Design review of a minibinder against a Chloroflexota DUF3168 protein

The starting design was a helical minibinder of 81 residues, modelled with its first two helices against a set of strands and the neighboring loops of its target. That target was a DUF3168 domain-containing protein from Chloroflexota, and the sequence used may represent one domain of it. All structures and binding effects described here were computed rather than measured.

Target sequence: MFVEDLFSFLSDQATDAASRIYPNELPQNATMPAVKYFQVSDPPEHTHDGRSELRHPRWQLDCFAETYLAAHALAEQVVTALDGYRGQIGQSTCGAGFAEDERDNHDPETGRHWVSVDIEIWYS

Starting binder sequence: SPNMSPKELARVIRVLDSFVSQLEELVERGAPESDAEAVLNLIIAIIKPFGVSSEFVERRLEKLAKDYPEAQELLDELRAQ

Backbone model:
Amino acid sequence: MFVEDLFSFLSDQATDAASRIYPNELPQNATMPAVKYFQVSDPPEHTHDGRSELRHPRWQLDCFAETYLAAHALAEQVVTALDGYRGQIGQSTCGAGFAEDERDNHDPETGRHWVSVDIEIWYS
Amino acid sequence: SPNMSPKELARVIRVLDSFVSQLEELVERGAPESDAEAVLNLIIAIIKPFGVSSEFVERRLEKLAKDYPEAQELLDELRAQ
């Protein structure tokens, strides 16, 4: 499944989050820095002609850290790994990633900071 | 495709360029023909249903056809449309 391949790909990028890459939810008391990611949409193709199906899901990646600057540093690493990426993501041939809509967040109860980035990934 | 926004079209063109580059790399390295054929099929899957082509992509396919004859077949099909 692409969600598992994306975990492995991000884990291999040697970001400050290392392998603390979590689909959908962080574990309770997750060690920082960490990345949470989930699919926000996967729009259908206009047409399907031939044997290959090109997909372009939009993923939100939340880059968590203990400080504002550390969250931005992690987000920059994630964007560098995926924005404009071409090649394999697991079994999928990626044509391009498009990073956009960077947003800052802070939870005063936990003291955590996170930067959210949306990435549209084109693959088959 | 007349149904594509300018943003969508630009992204399709970027992805097409990316797959052409990946095909060029596979051919240059002498990768298995099945790998090159898989990428060629992705290029076809973009060009035909989206109706996109460009002189830049056609020139790259023309150069590639010298070492990968299946690229010439695609190029001939594009020019017949």

Helix 1 of the binder supplied most of the interface. Its K7 formed a salt bridge with target E100, and its R11 paired with target E100 and E120. Binder R11, V12, R14 and V15 together covered the aromatic patch formed by target F98 and W122. Farther along, binder S18 and Q22 hydrogen-bonded to the target backbone at G95 and C94, respectively, and binder S21 to target R86, while binder F19 lay on target L54, T93 and G95. From helix 2, L42 rested on target T93 and S124, and I46 on target L54.

Every change below was made in the binder. Each variant was built from, and compared with, the best design at that point, called the template.

1. Changing A to R at position 45 and F to Q at position 50 was predicted to impair binding severely. In the template, these helix 2 residues had only grazed the target, A45 at S52 and F50 at E45 and H46. The variant could not be docked with confidence, so its contacts were unknown. A long arginine may not have fitted where alanine sat, or the phenylalanine may have supported the binder's fold, but the two effects could not be separated.

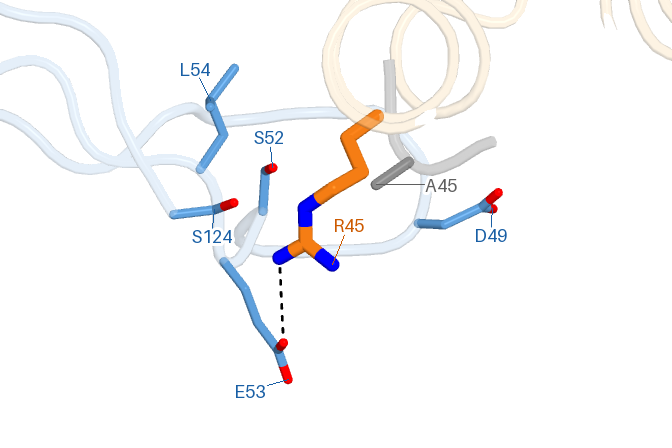
The change from A to R at binder position 45 near target D49, S52, E53, L54 and S124, with the old side chain in gray, the new one in orange and target residues in blue. Dashes in these pictures mark polar contacts in a single prediction; the discussion ignores those that don't recur across predictions.

2. With V changed to A at position 15, computed binding went down. The valine, in helix 1, had lain against both target F98 and W122, and the alanine variant had no reliable placement. Alanine lacks valine's branching methyl groups, so it probably covered too little of this aromatic surface.

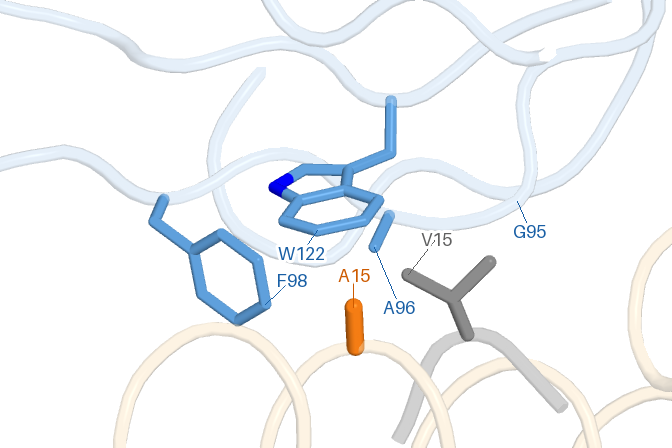
The change from V to A at binder position 15, beside target G95, A96, F98 and W122.

3. Changing E to K at position 37 was predicted to leave binding about the same. Neither side chain at this helix 2 site made a lasting contact with the target, which is consistent with a charge reversal mattering little there. The starting design remained the template.

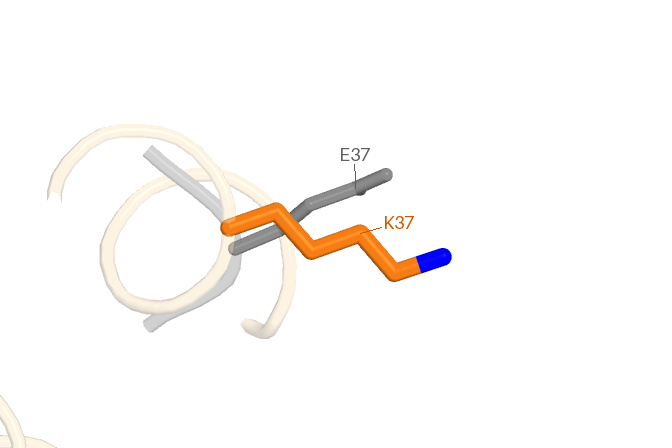
The change from E to K at binder position 37, with no target residue close enough to draw.

4. A change of S to Q at position 21 was computed to be roughly neutral. The serine in helix 1 had hydrogen-bonded to target R86, whereas the longer glutamine only brushed it. That bond therefore appeared dispensable, as bonds to flexible surface side chains often are.

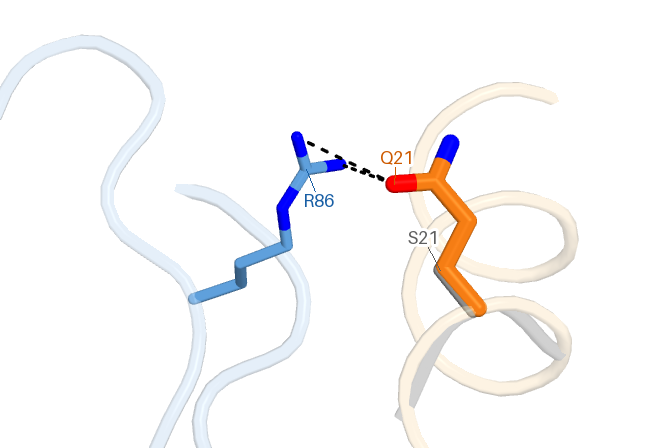
The change from S to Q at binder position 21, beside target R86.

5. Changing L to F at position 42 and F to L at position 50 was predicted to weaken binding greatly. Binder L42 had sat on target T93 and S124, and F50 had lightly touched target E45 and H46, but the variant gave no dependable arrangement. A rigid ring may have been too bulky at position 42. However, both variants that replaced F50 had now fared very poorly, so its loss was an equally plausible cause.

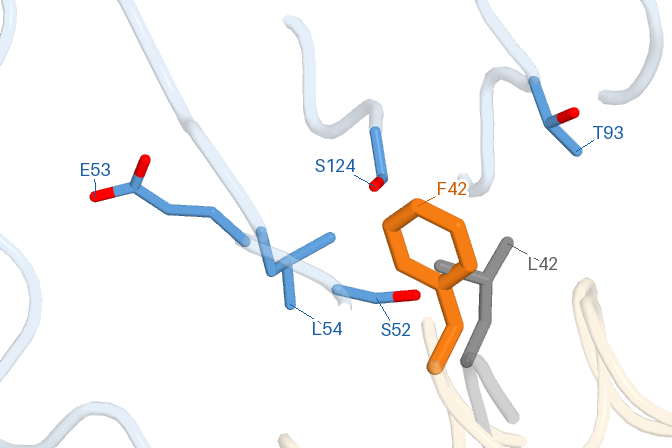
The change from L to F at binder position 42, with the variant laid onto the earlier design's pose near target S52, E53, L54, T93 and S124.

6. Together, V to I at position 15, S to T at position 18 and K to Y at position 48 were computed to be highly unfavorable. In the template, V15 had covered target F98 and W122, S18 had lain on target G95 and bonded to its backbone, and K48 had just reached target D49. The variant's position on the target was uncertain. Isoleucine and threonine each add a carbon, which may have crowded a closely fitted face of helix 1, although the tyrosine in helix 2 could also have been responsible.

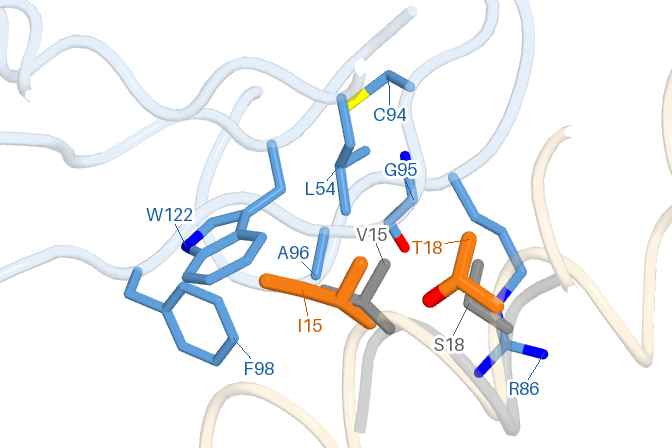
The changes from V to I at binder position 15 and S to T at position 18, with the variant laid onto the earlier design's pose near target L54, R86, C94, G95, A96, F98 and W122.

7. A change of L to N at position 42 was predicted to strengthen binding. Where leucine had rested on target T93 and S124, asparagine hydrogen-bonded to target S52 and S124 and leaned on L54. This pocket is lined largely by small hydroxyl-bearing residues, and it seemed to suit a compact amide better than the bulkier, nonpolar leucine. This variant became the template.

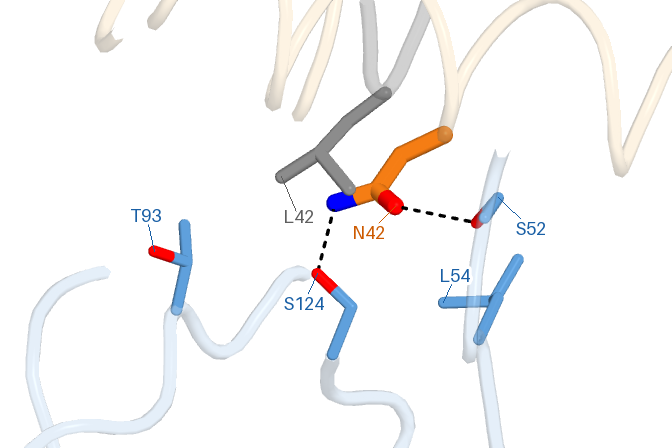
The change from L to N at binder position 42, among target S52, L54, T93 and S124.

8. With R changed to Y at position 11 and S to N at position 21, computed binding stayed about level. The tyrosine gave up the arginine's salt bridges to target E100 and E120, but it kept the contact with F98 and both packed against and hydrogen-bonded to target E120 and W122. At position 21, asparagine only skimmed target R86, as serine did in this template. Elsewhere, binder E77 gained a salt bridge to target R51. The new contacts may have offset the lost ones, and the template was retained.

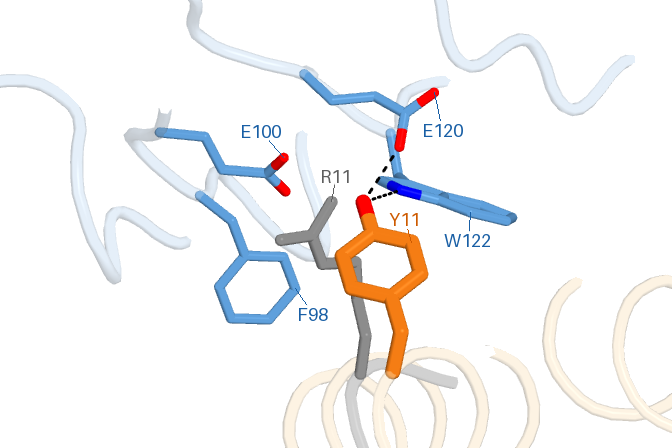
The change from R to Y at binder position 11, beside target F98, E100, E120 and W122.

9. Changing L to K at position 16 was expected to hurt binding. Neither residue at this helix 1 position consistently touched the target, yet binder P49 lost its contact with target H46. The leucine may have belonged to the binder's own core, where a charged side chain could have disturbed how the helices sat together.

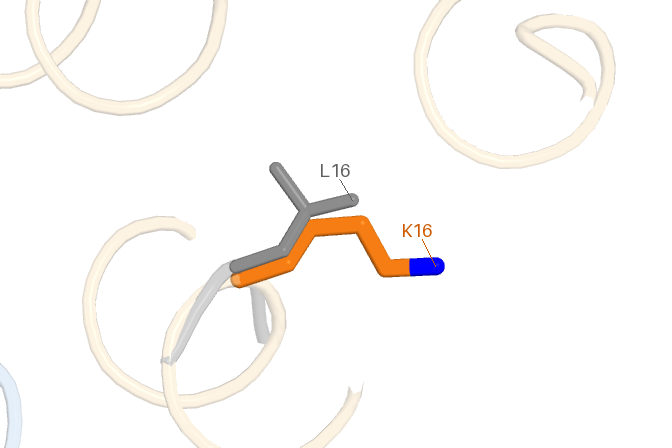
The change from L to K at binder position 16, with no target residue near enough to be shown.

10. A change of V to P at position 15 was computed to be unfavorable. Proline still lay on target F98 and W122, and binder I46 gained a contact with W122. However, binder R11 lost its hold on target F98 and E100, and binder P49 came away from target H46. Proline cannot donate a helical backbone hydrogen bond, so it probably distorted helix 1 and displaced its neighbors.

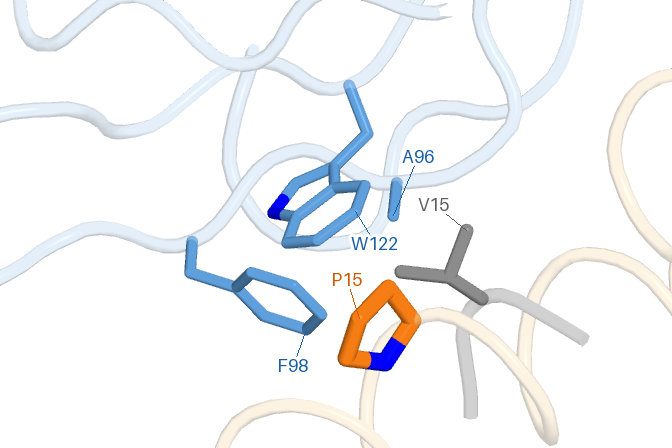
The change from V to P at binder position 15, against target A96, F98 and W122.

11. Computed binding went down when Q was changed to N at position 22 and N to D at position 41. Binder Q22 had lain along target R86 and hydrogen-bonded to the backbone of C94. Asparagine, one carbon shorter, lost that bond and hardly met R86. In helix 2, N41 had rested on target R51, while aspartate only grazed R51 and S52 and formed no salt bridge despite its charge. Either loss could have accounted for the result.

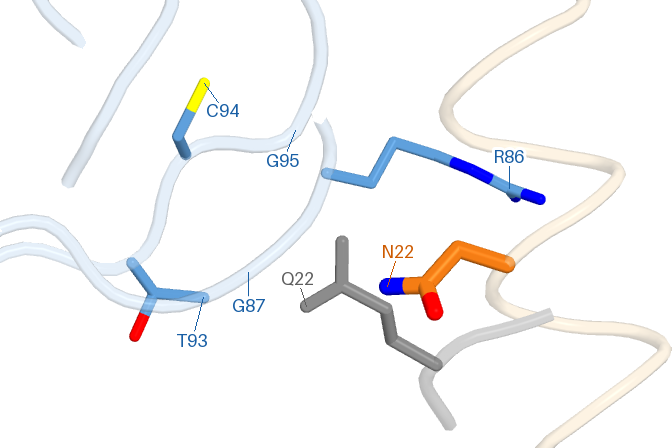
The change from Q to N at binder position 22, near target R86, G87, T93, C94 and G95.

12. The combination of Q to A at position 22, E to F at position 25 and P to K at position 49 was predicted to impair binding. Alanine could not bond to the target backbone at C94, and phenylalanine gave up the salt bridge that E25 made with target R86 in this template. Lysine traded proline's contact with target H46 for a hydrogen bond to H56, and binder F50 lost its own packing on H46. New contacts from binder I46 to target W122 and binder E77 to target R51 apparently did not compensate.

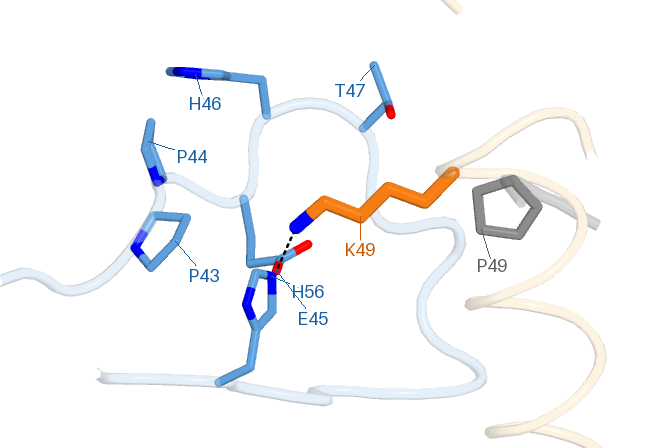
The change from P to K at binder position 49, near target P43, P44, E45, H46, T47 and H56.

13. Changing R to K at position 11, S to T at position 21 and Q to S at position 22 was expected to hurt binding. Lysine preserved the contact with target F98 and the salt bridges to E100 and E120, but it placed its positive charge near target R58. Threonine packed on target R86, and the new serine hydrogen-bonded to R86 but no longer reached the C94 backbone. Charge repulsion may have contributed. Loss of the C94 bond was also common to all three variants that shortened Q22, although none tested it alone.

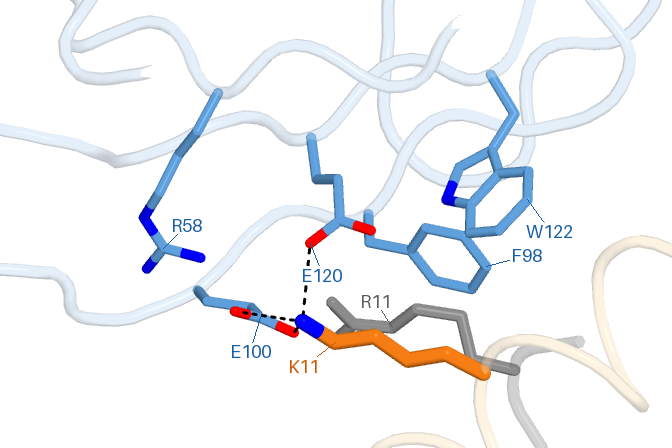
The change from R to K at binder position 11, among target R58, F98, E100, E120 and W122.

14. Computed binding went up with E changed to R at position 28, N to P at position 42 and Q to N at position 81. Position 28, in helix 1, and position 81, at the chain's end, had no stable target contact before or after. Proline gave up the asparagine's hydrogen bonds and its contact with target L54, and simply rested on target S124. Binder F19 meanwhile regained its contact with target T93. Position 42 was the only changed site at the interface, which suggested that compactness mattered more there than hydrogen bonding, but the proline was not tested separately. All three changes were carried into the new template.

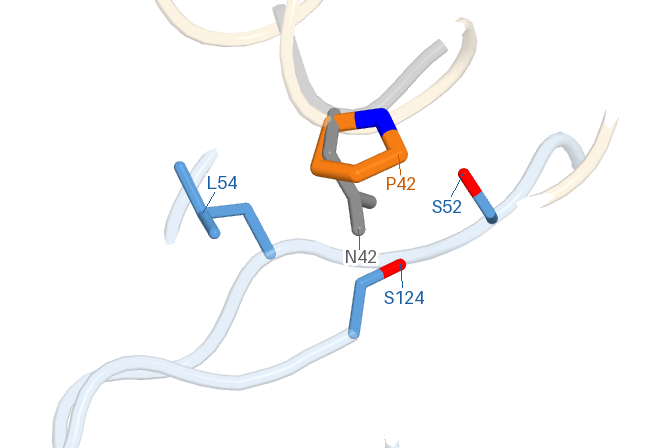
The change from N to P at binder position 42, beside target S52, L54 and S124.

15. Changing R to I at position 14 and E to K at position 37 was predicted to improve binding. Isoleucine lay on target F98, as arginine had, and binder V12 recovered its contact with target W122. Position 37 again stayed clear of the target. Because that charge reversal alone had made little difference in variant 3, on an earlier template, the isoleucine was the likelier source of the gain. A branched hydrocarbon plausibly suited the aromatic ring better than a flexible, charged chain. This variant became the template, with both changes.

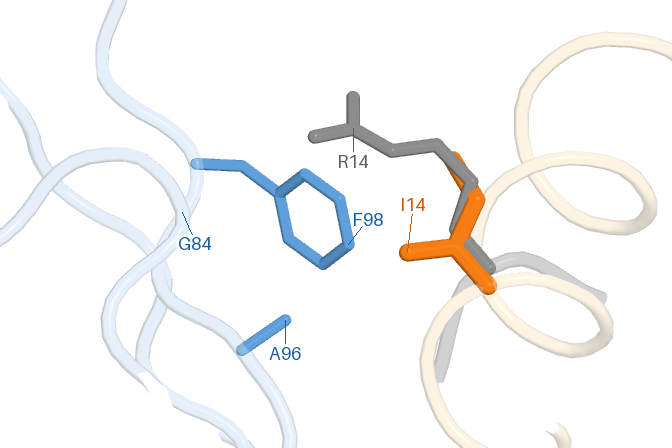
The change from R to I at binder position 14, near target G84, A96 and F98.

16. Changing P to E at position 49, E to A at position 70 and E to P at position 73 had little effect on predicted binding. Proline 49 had rested on target H46, whereas glutamate only skimmed target H46, T47 and H56. Positions 70 and 73, in helix 4, made no persistent target contact. Binder D17 and K48 gained salt bridges to target R86 and D49, respectively, and binder S18 settled against R86, while binder V12 left target W122. These shifts may have balanced out, and the template stood.

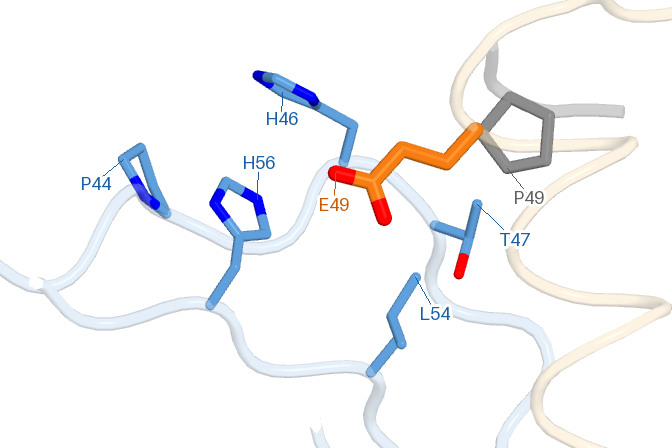
The change from P to E at binder position 49, near target P44, H46, T47, L54 and H56.

17. On its own, the change of P to E at position 49 was computed to be about neutral. Glutamate made only glancing contact with target E45 and H46. Binder N41 gained a contact with target S52, and binder V12 again lost W122. The proline's packing on target H46 thus seemed nonessential, and the template was kept.

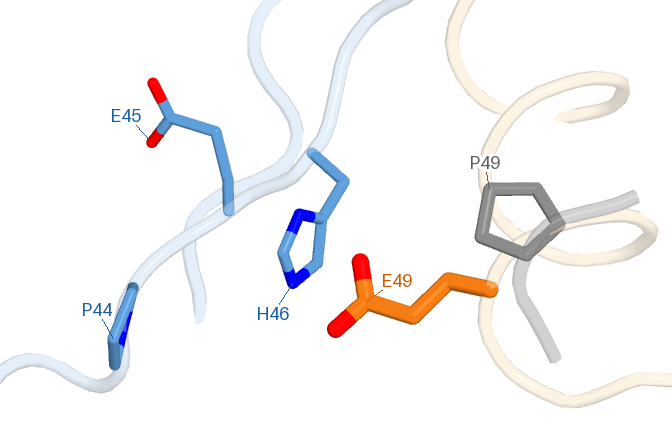
The change from P to E at binder position 49, beside target P44, E45 and H46.

The best design overall was variant 15, which was predicted to bind far better than the starting design and had a confidently modelled interface. It differed from the start by R to I at position 14, E to R at position 28, E to K at position 37, L to P at position 42 and Q to N at position 81.

Final binder sequence: SPNMSPKELARVIIVLDSFVSQLEELVRRGAPESDAKAVLNPIIAIIKPFGVSSEFVERRLEKLAKDYPEAQELLDELRAN

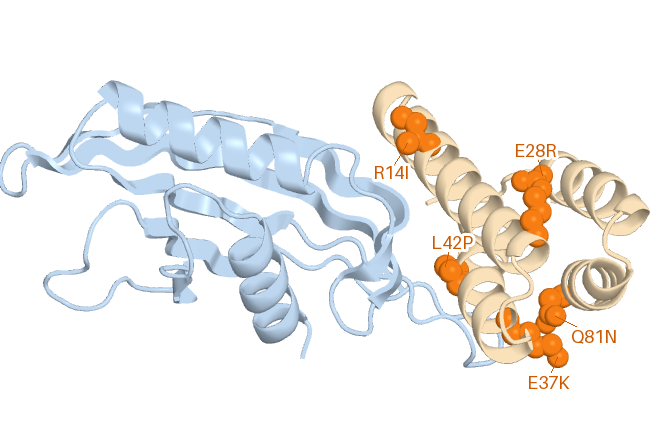
The whole final complex, with the target in pale blue, the binder in pale orange and the side chains that differ from the start as orange spheres.

For this target, the predictions favored a helix that covered target F98 and W122 with modest hydrophobic side chains: valine at binder positions 12 and 15 and probably isoleucine at 14. Beside that patch, binder K7 and R11 paired with the target's acidic E100 and E120, although a variant with tyrosine at 11 did about as well. Along the target strand from T93 to G95, the preferred designs kept a small serine at 18, phenylalanine at 19 and a glutamine at 22 long enough to bond to the backbone. In helix 2, they had a compact residue at 42 facing target S124, isoleucine at 46 on target L54 and phenylalanine at 50 against target H46 and W122. Binder positions 21 and 37 appeared tolerant, and position 49 accepted glutamate.

The predictions argued most directly against alanine or proline at binder position 15 and lysine at 16. With less certainty, since these changes came only in combination, they also discouraged shortening Q22, replacing F50, placing lysine at 11 near target R58, and adding bulk at positions 15, 18, 42 or 45.